# Reading a nanobody interface on a recombinase family protein

The target is a recombinase family protein from Streptomycetaceae, possibly a single domain of it: MTTRPLAFIYDRHATEDTTVLEMRLKACAKYVSAQGWGFGGWWVDKGDDALTDDRRPAFDILLHTLQATSADHPRVCLVHDFERLSRDDQARRIFTRRILLTGGWGETTRGETTKPGDNKRGLLTTPRAGA

The starting binder is a nanobody (VHH): QVQLVESGGGLVQAGGSLRLSCAASGLTLSKYLAGWFRQAPGKEREFVAAIILGDITFYADSVKGRFTISRDNSKNTQYLQMNSLKPEDTAVYYCAAGNSYFGVRSTGYNYWGQGTQVTVSS

Co-folded model of the target and the binder:
Amino acid sequence: MTTRPLAFIYDRHATEDTTVLEMRLKACAKYVSAQGWGFGGWWVDKGDDALTDDRRPAFDILLHTLQATSADHPRVCLVHDFERLSRDDQARRIFTRRILLTGGWGETTRGETTKPGDNKRGLLTTPRAGA
Amino acid sequence: QVQLVESGGGLVQAGGSLRLSCAASGLTLSKYLAGWFRQAPGKEREFVAAIILGDITFYADSVKGRFTISRDNSKNTQYLQMNSLKPEDTAVYYCAAGNSYFGVRSTGYNYWGQGTQVTVSS
């Protein structure tokens, strides 16, 4: 029996207006449904926690959850785009590496991935620009 | 001060229906994405249903097709309509809300109601 992936959705949002956050989370939910994946949860860093690269309590909890999930489940950290991790290229590489170290991978709603073994799509710890 | 208050629990015969309500004060439910959990005696607390931004809903497999989650933002209240109840649905039902996490894991939720007992008899 093949166990389908579990999607662990991440976002961050600094302001009181949640319109764009809501749009991105809906796009992620639609993507999970289209892929036939299981729902693992939503994690969102808000306010000041969304503004820095060195303190993301919701992202940290998401990573612990990925690590604690059975290895029989492929585990995906799903974001609308890789800028949800950080706008800074070096920080994005660090976040992406942390995801890979849990045994999961990062993916966007456009199908971009950090998945090991996908060399032609920028698998290495550097997410694609514009993601 | 944040409060979540469940109501609508009780005793019902198998095949019957109940509607649970969760009224929130001190937070806006539409911003917090909220859900329901339950705990039967001797078992771990388990996910039942969640309603996520825009009306996207998720259900545990054991209740899918029988339970419906909804909310009324004007009343800051969410509801769990439970139909075709079975004795195995007997549990304390909890309303939960989180700032930064919404999903199937109870440990991610910040705010919890006191619970309401649902008992389904044969």

Residues are numbered sequentially along each chain, without an antibody numbering scheme. All structures and changes in binding described here are predictions, not measurements.

The site combines a target strand, the loop before it and a neighbouring helix. In the binder's CDR3 loop, S100 and F102 form backbone hydrogen bonds with target strand residues V44 and W42. Binder Y101 rests on target W43, and the N99 backbone bonds to target K46. From CDR2, I52 meets target W42, F58 meets target loop residue F39, and L53 and I56 lie against the helix.

Each design is made from the running best and compared with it.

## 1. S100M, V104H and R105L

These substitutions leave predicted binding about as it is. The binder shifts: M100 bonds through its backbone to target W42 instead of V44, H104 bonds to the target G40 backbone, and L105 settles on target F39. Binder D55 gains a salt bridge to target K26, but F102 loses its backbone bond to W42. Gains and losses seem to cancel, and the start remains the running best.

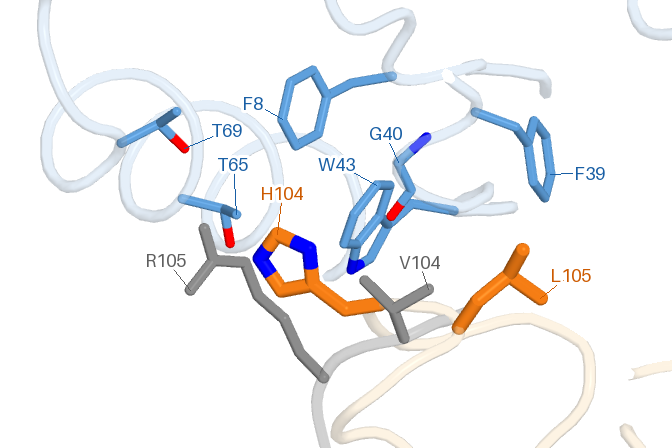
V104H and R105L near target F39, G40 and T65, with old side chains gray, new ones orange and target residues blue. Each close-up shows one of several predicted models, with close polar atoms joined by dashes; a bond that most other predictions lack is treated as absent in the text.

## 2. Y101H and G103R

The effect on modelled target engagement is negligible. H101 keeps the tyrosine's contact with target W43 and adds I61. Where glycine only grazed target G41, R103 also reaches W43. Extra contact does not guarantee improvement, and neither substitution is kept.

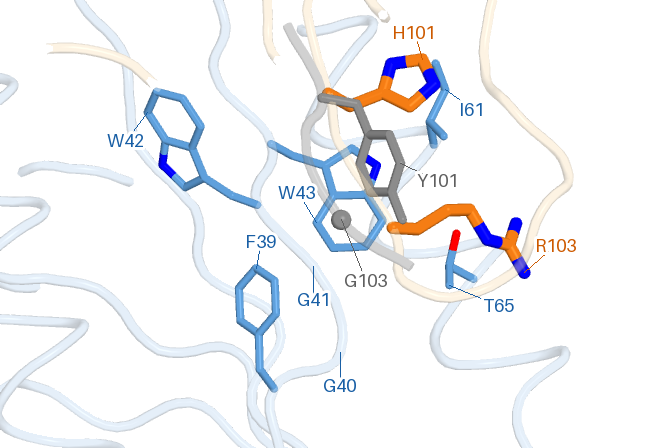
Y101H and G103R beside target G41, W43 and I61.

## 3. K31E, I56P and S100T

The computed verdict is much weaker binding, with no reliable pose. Binder I56 had lain against target K26 and A29, and S100 had paired with V44. Proline's backbone constraint could distort CDR2, but the other substitutions may share the blame.

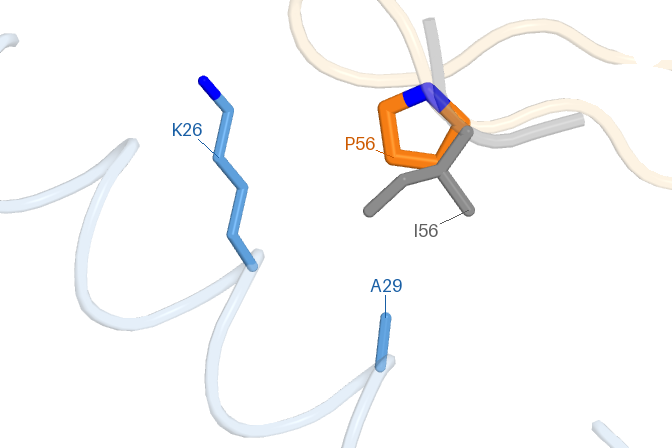
I56P laid onto the earlier pose, with target K26 and A29.

## 4. S100G and G103R

Following these substitutions, the binder is expected to bind less tightly, and its placement becomes uncertain. G103R was tolerated in design 2, so suspicion falls on S100G. Glycine can still make backbone bonds, but its flexibility may loosen the segment paired with target V44.

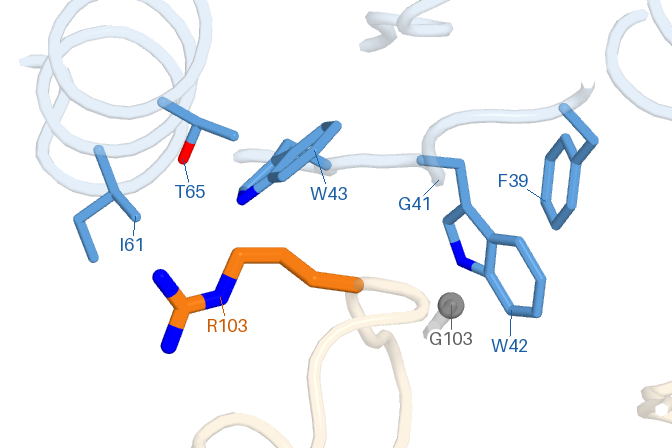
G103R near target G41, W43 and I61.

## 5. I52F and F58I

This variant performs worse than the running best in the prediction, and no dependable complex emerges. The original residues lay on target W42 and F39, respectively. Both replacements are hydrophobic, so shape may matter, although the two effects cannot be separated.

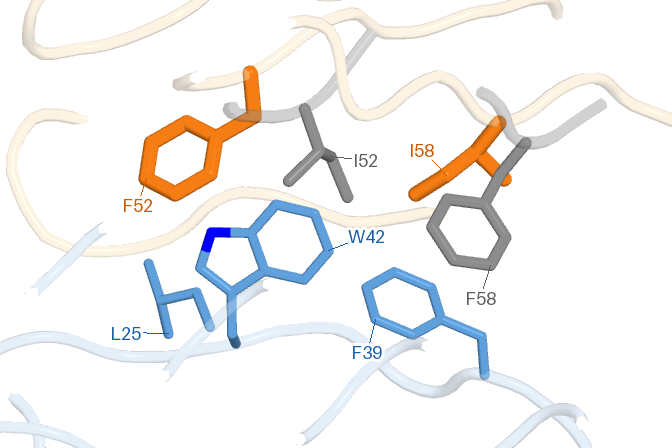
I52F and F58I with target L25, F39 and W42.

## 6. F58I and Y101D

What this pair does to predicted binding is reduce it sharply. No trustworthy pose remains. The binder gives up the rings that met target F39 and W43, and aspartate's charge is probably a poor match for the tryptophan surface.

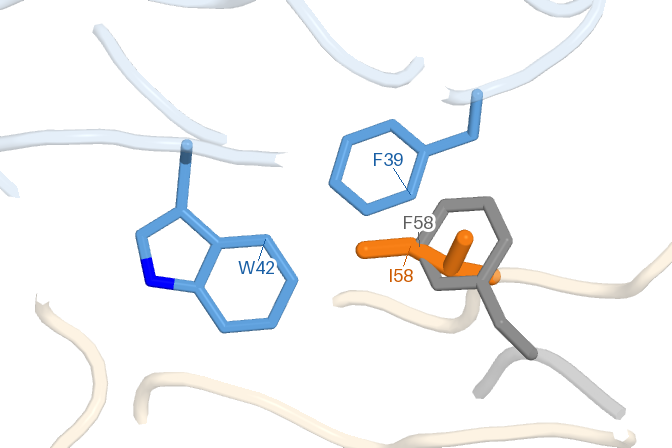
F58I beside target F39 and W42.

## 7. L53D, G54N and V104F

These substitutions weaken modelled binding and leave the pose unresolved. Binder L53 had rested on target E22, which an aspartate might repel. G54 had no stable contact and V104 only brushed target F39 and G40, so their old contacts explain little.

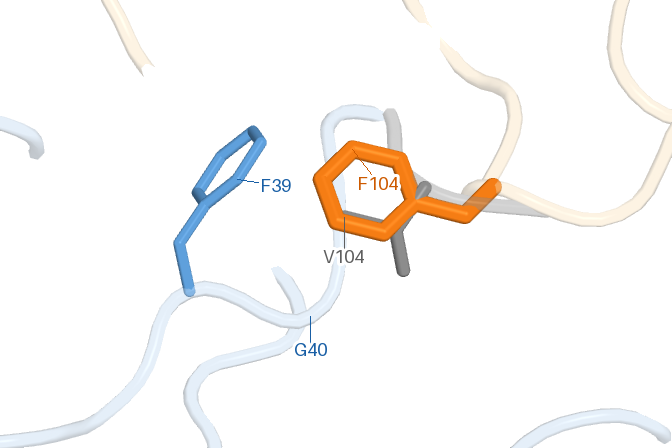
V104F laid onto the earlier pose, with target F39 and G40.

## 8. L53W and Y101I

Predicted target engagement is reduced, and the binder cannot be placed with confidence. Tryptophan may be too bulky beside target E22, while isoleucine lacks the ring that lay on target W43. Either could be responsible.

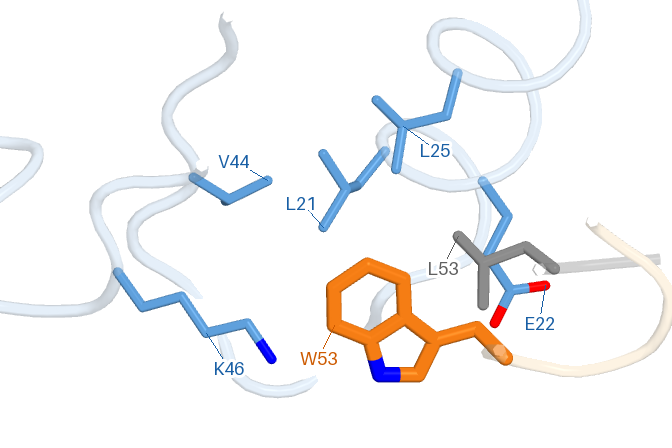
L53W near target L21, E22 and L25.

## 9. L53R, N99D and Y101F

The computed verdict is weaker binding, without a convincing pose. On paper, R53 could attract target E22, D99 could attract target K46, and F101 preserves a ring for W43. Complementary charges need suitable geometry, and the old contacts do not explain this loss.

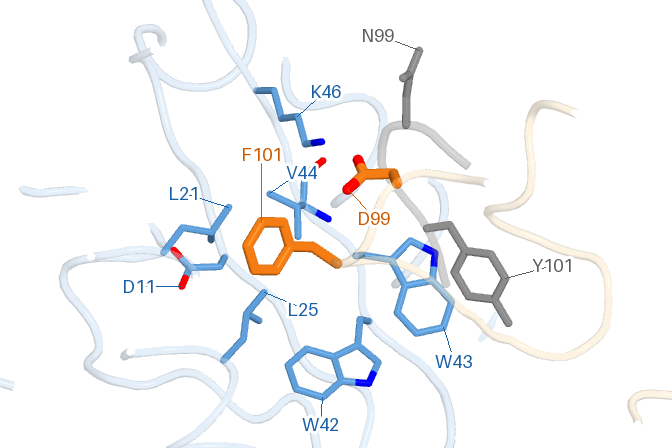
Y101F and N99D laid onto the earlier pose, with target W43, V44 and K46.

## 10. G103Y and R105K

Following these substitutions, the binder is expected to bind more tightly. G103 had scarcely reached target G41, whereas Y103 lies against target F8, W43 and T65. R105 had only grazed target T65 and T69, and K105 makes no lasting contact.

The tyrosine plausibly helps by covering an aromatic patch, though it is not tested alone. Both substitutions are carried forward in the new running best, where binder V104 also makes a backbone hydrogen bond with target G40.

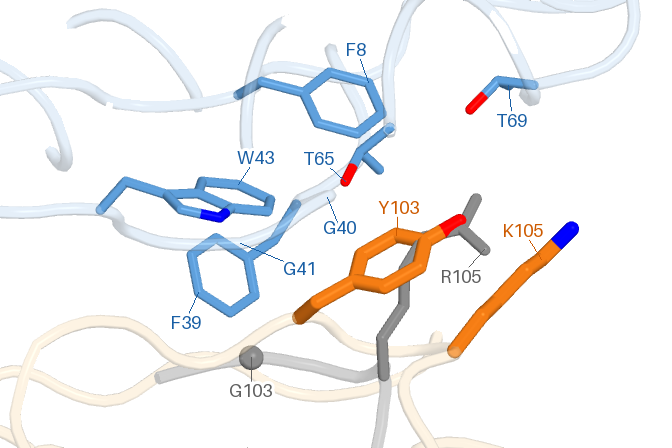
G103Y and R105K with target F8, W43, T65 and T69.

## 11. L33I, G54S and Y103F

In the prediction, this variant performs far worse than the running best and has no credible pose. Binder L33 had touched target W42, and G54 had skimmed E22. F103 keeps the ring that met target F8, W43 and T65 but drops the hydroxyl. With the other changes present, this does not show that the hydroxyl is essential.

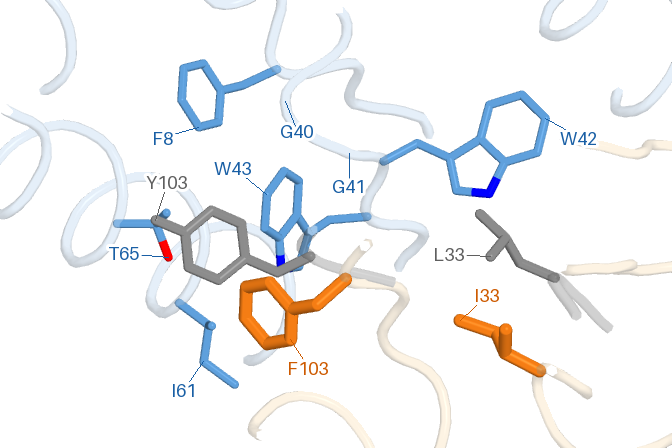
Y103F and L33I with target F8, W42, W43 and T65.

## 12. I56L, N99E and V104H

What these substitutions do to modelled binding is cut it severely, leaving the arrangement uncertain. They alter binder residues that met target L25 and K26, bonded to K46, and paired with G40. V104H was tolerated in design 1, but with different partners and before Y103 arrived.

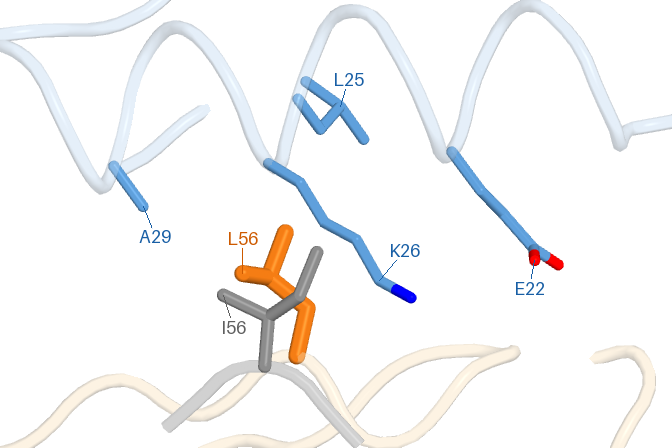
I56L near target L25, K26 and A29.

## 13. Y101V and F102M

This pair greatly weakens predicted binding, and no reliable complex results. Binder Y101 had covered target W43 and I61, while F102 paired with the W42 backbone. Methionine could make that same bond, so the loss more likely involves side-chain packing or loop shape.

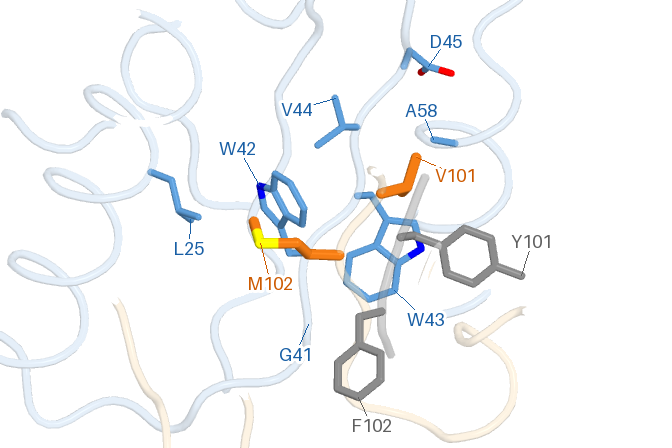
Y101V and F102M laid onto the earlier pose, with target W42, W43 and V44.

## 14. L33I, F58L and S100R

Computed target engagement is greatly reduced. I33 loses the leucine's contact with target W42, and L58 keeps target F39 but loses A29. R100 preserves the backbone bond to target V44 and adds a salt bridge to D49. That bridge apparently cannot repay the lost hydrophobic packing.

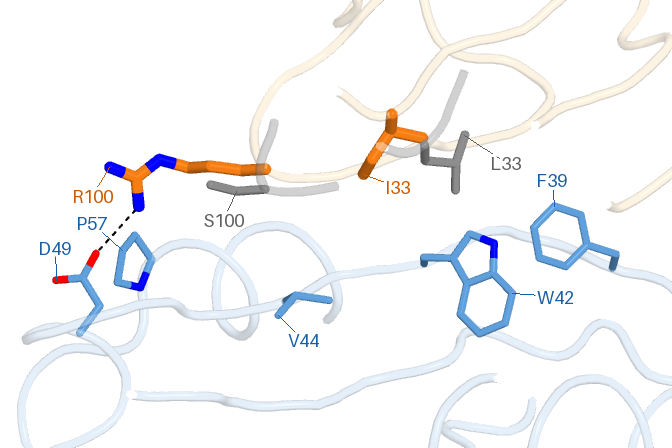
S100R and L33I with target W42, V44 and D49.

## 15. N99E, Y101W and V104Q

The predicted verdict is far weaker binding, with no settled pose. Glutamate may be too long to reproduce N99's bonding with target K46, and tryptophan may crowd target W43 and I61. Glutamine also puts a polar group where V104 met target F39. None is isolated as the cause.

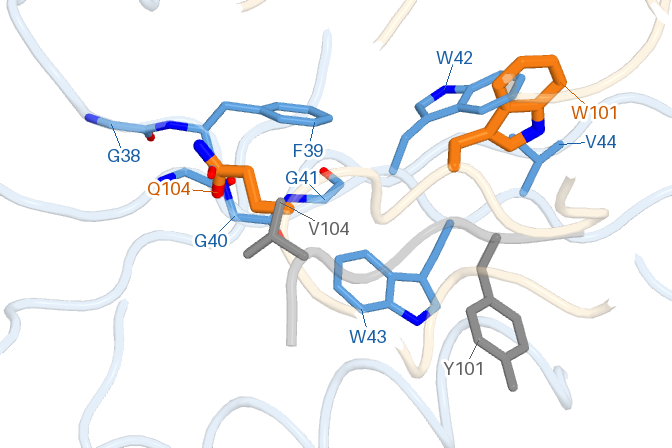
Y101W and V104Q laid onto the earlier pose, with target F39, G40 and W43.

## 16. L33M, F58M and V104Y

Following these substitutions, the binder is expected to bind much less tightly, and its position is unclear. Flexible methionines replace residues that fitted target W42, A29 and F39. Tyrosine may also be too large where V104 lay close to the target G40 backbone.

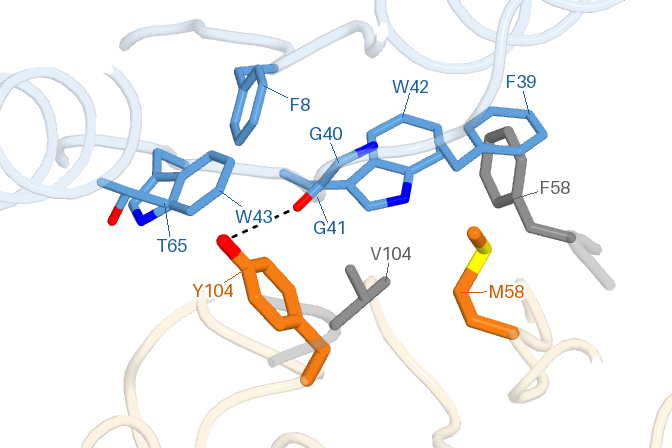
V104Y and F58M near target F39, G40 and W42.

## 17. F58R, S100D and Y101L

This variant performs far worse than the running best in the model and yields no dependable pose. Charges arrive where binder F58 met target A29 and F39, and where S100 paired with V44. The ring on target W43 goes too. Burying charge and losing aromatic packing could both be costly.

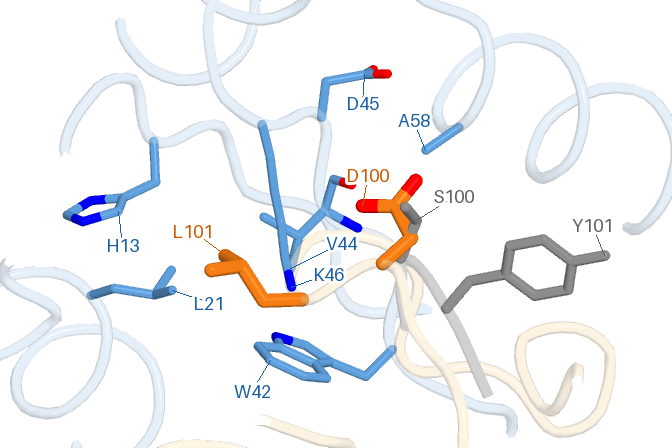
Y101L and S100D laid onto the earlier pose, with target W42, V44 and D45.

## 18. L33I, I52Y and G54H

What these substitutions do to predicted binding is improve it greatly. I33 keeps the contact with target W42. Y52 retains target L25 and W42 and extends to V44. H54 rests on target E22 and hydrogen-bonds to it, where glycine hardly reached. Elsewhere, binder K31 gains a backbone bond to target K46, A50 meets W42, and L53 exchanges W42 for T18.

The new contacts suggest that Y52 and H54 help by filling the space along the helix and strand. L33I also appeared in designs 11 and 14, which fared poorly, so its own contribution is unknown. All three are carried forward.

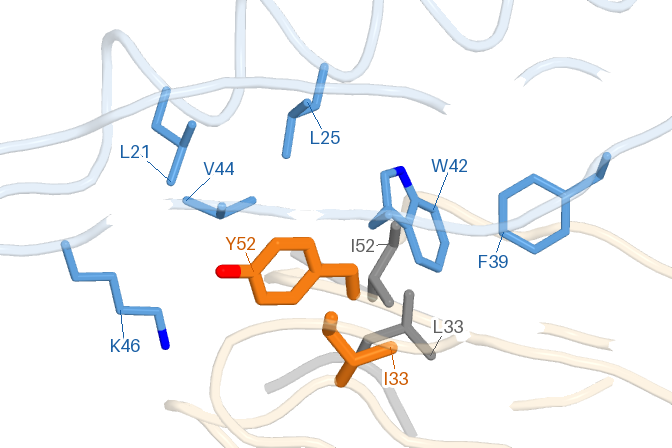
I52Y and L33I with target L25, W42 and V44.

## The resulting binder

Design 18 is the overall best, with a confidently modelled interface and far better predicted binding than the start. It carries L33I, I52Y, G54H, G103Y and R105K.

Its sequence is: QVQLVESGGGLVQAGGSLRLSCAASGLTLSKYIAGWFRQAPGKEREFVAAIYLHDITFYADSVKGRFTISRDNSKNTQYLQMNSLKPEDTAVYYCAAGNSYFYVKSTGYNYWGQGTQVTVSS

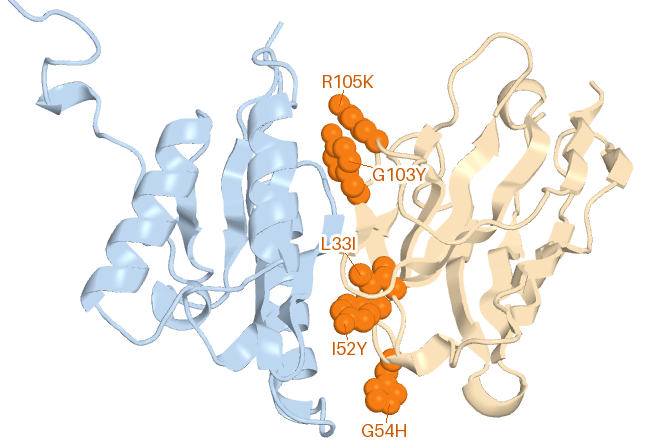
The final complex, with the target pale blue, the binder pale orange and side chains that differ from the start as orange spheres.

## What this target wants

The predictions favor a CDR3 that runs along the target strand and loop, with binder S100, F102 and V104 making backbone bonds to target V44, W42 and G40, and N99 holding K46. Rings suit binder positions 101 and 103, around target W43. Tyrosine serves at both, and histidine was tolerated at 101.

Around target W42, they favor hydrophobic packing from binder I33, Y52, I56 and F58, with F58 also covering target A29 and F39. Along the helix, they favor leucine at binder position 53, a hydrogen-bonding histidine at 54 for target E22, and aspartate at 55 for target K26.

They argue against removing the rings at binder positions 58 and 101, replacing L53, making position 99 acidic, or trading packing for a salt bridge. Because the substitutions always came in groups, these preferences are firmer for combinations than for any single residue.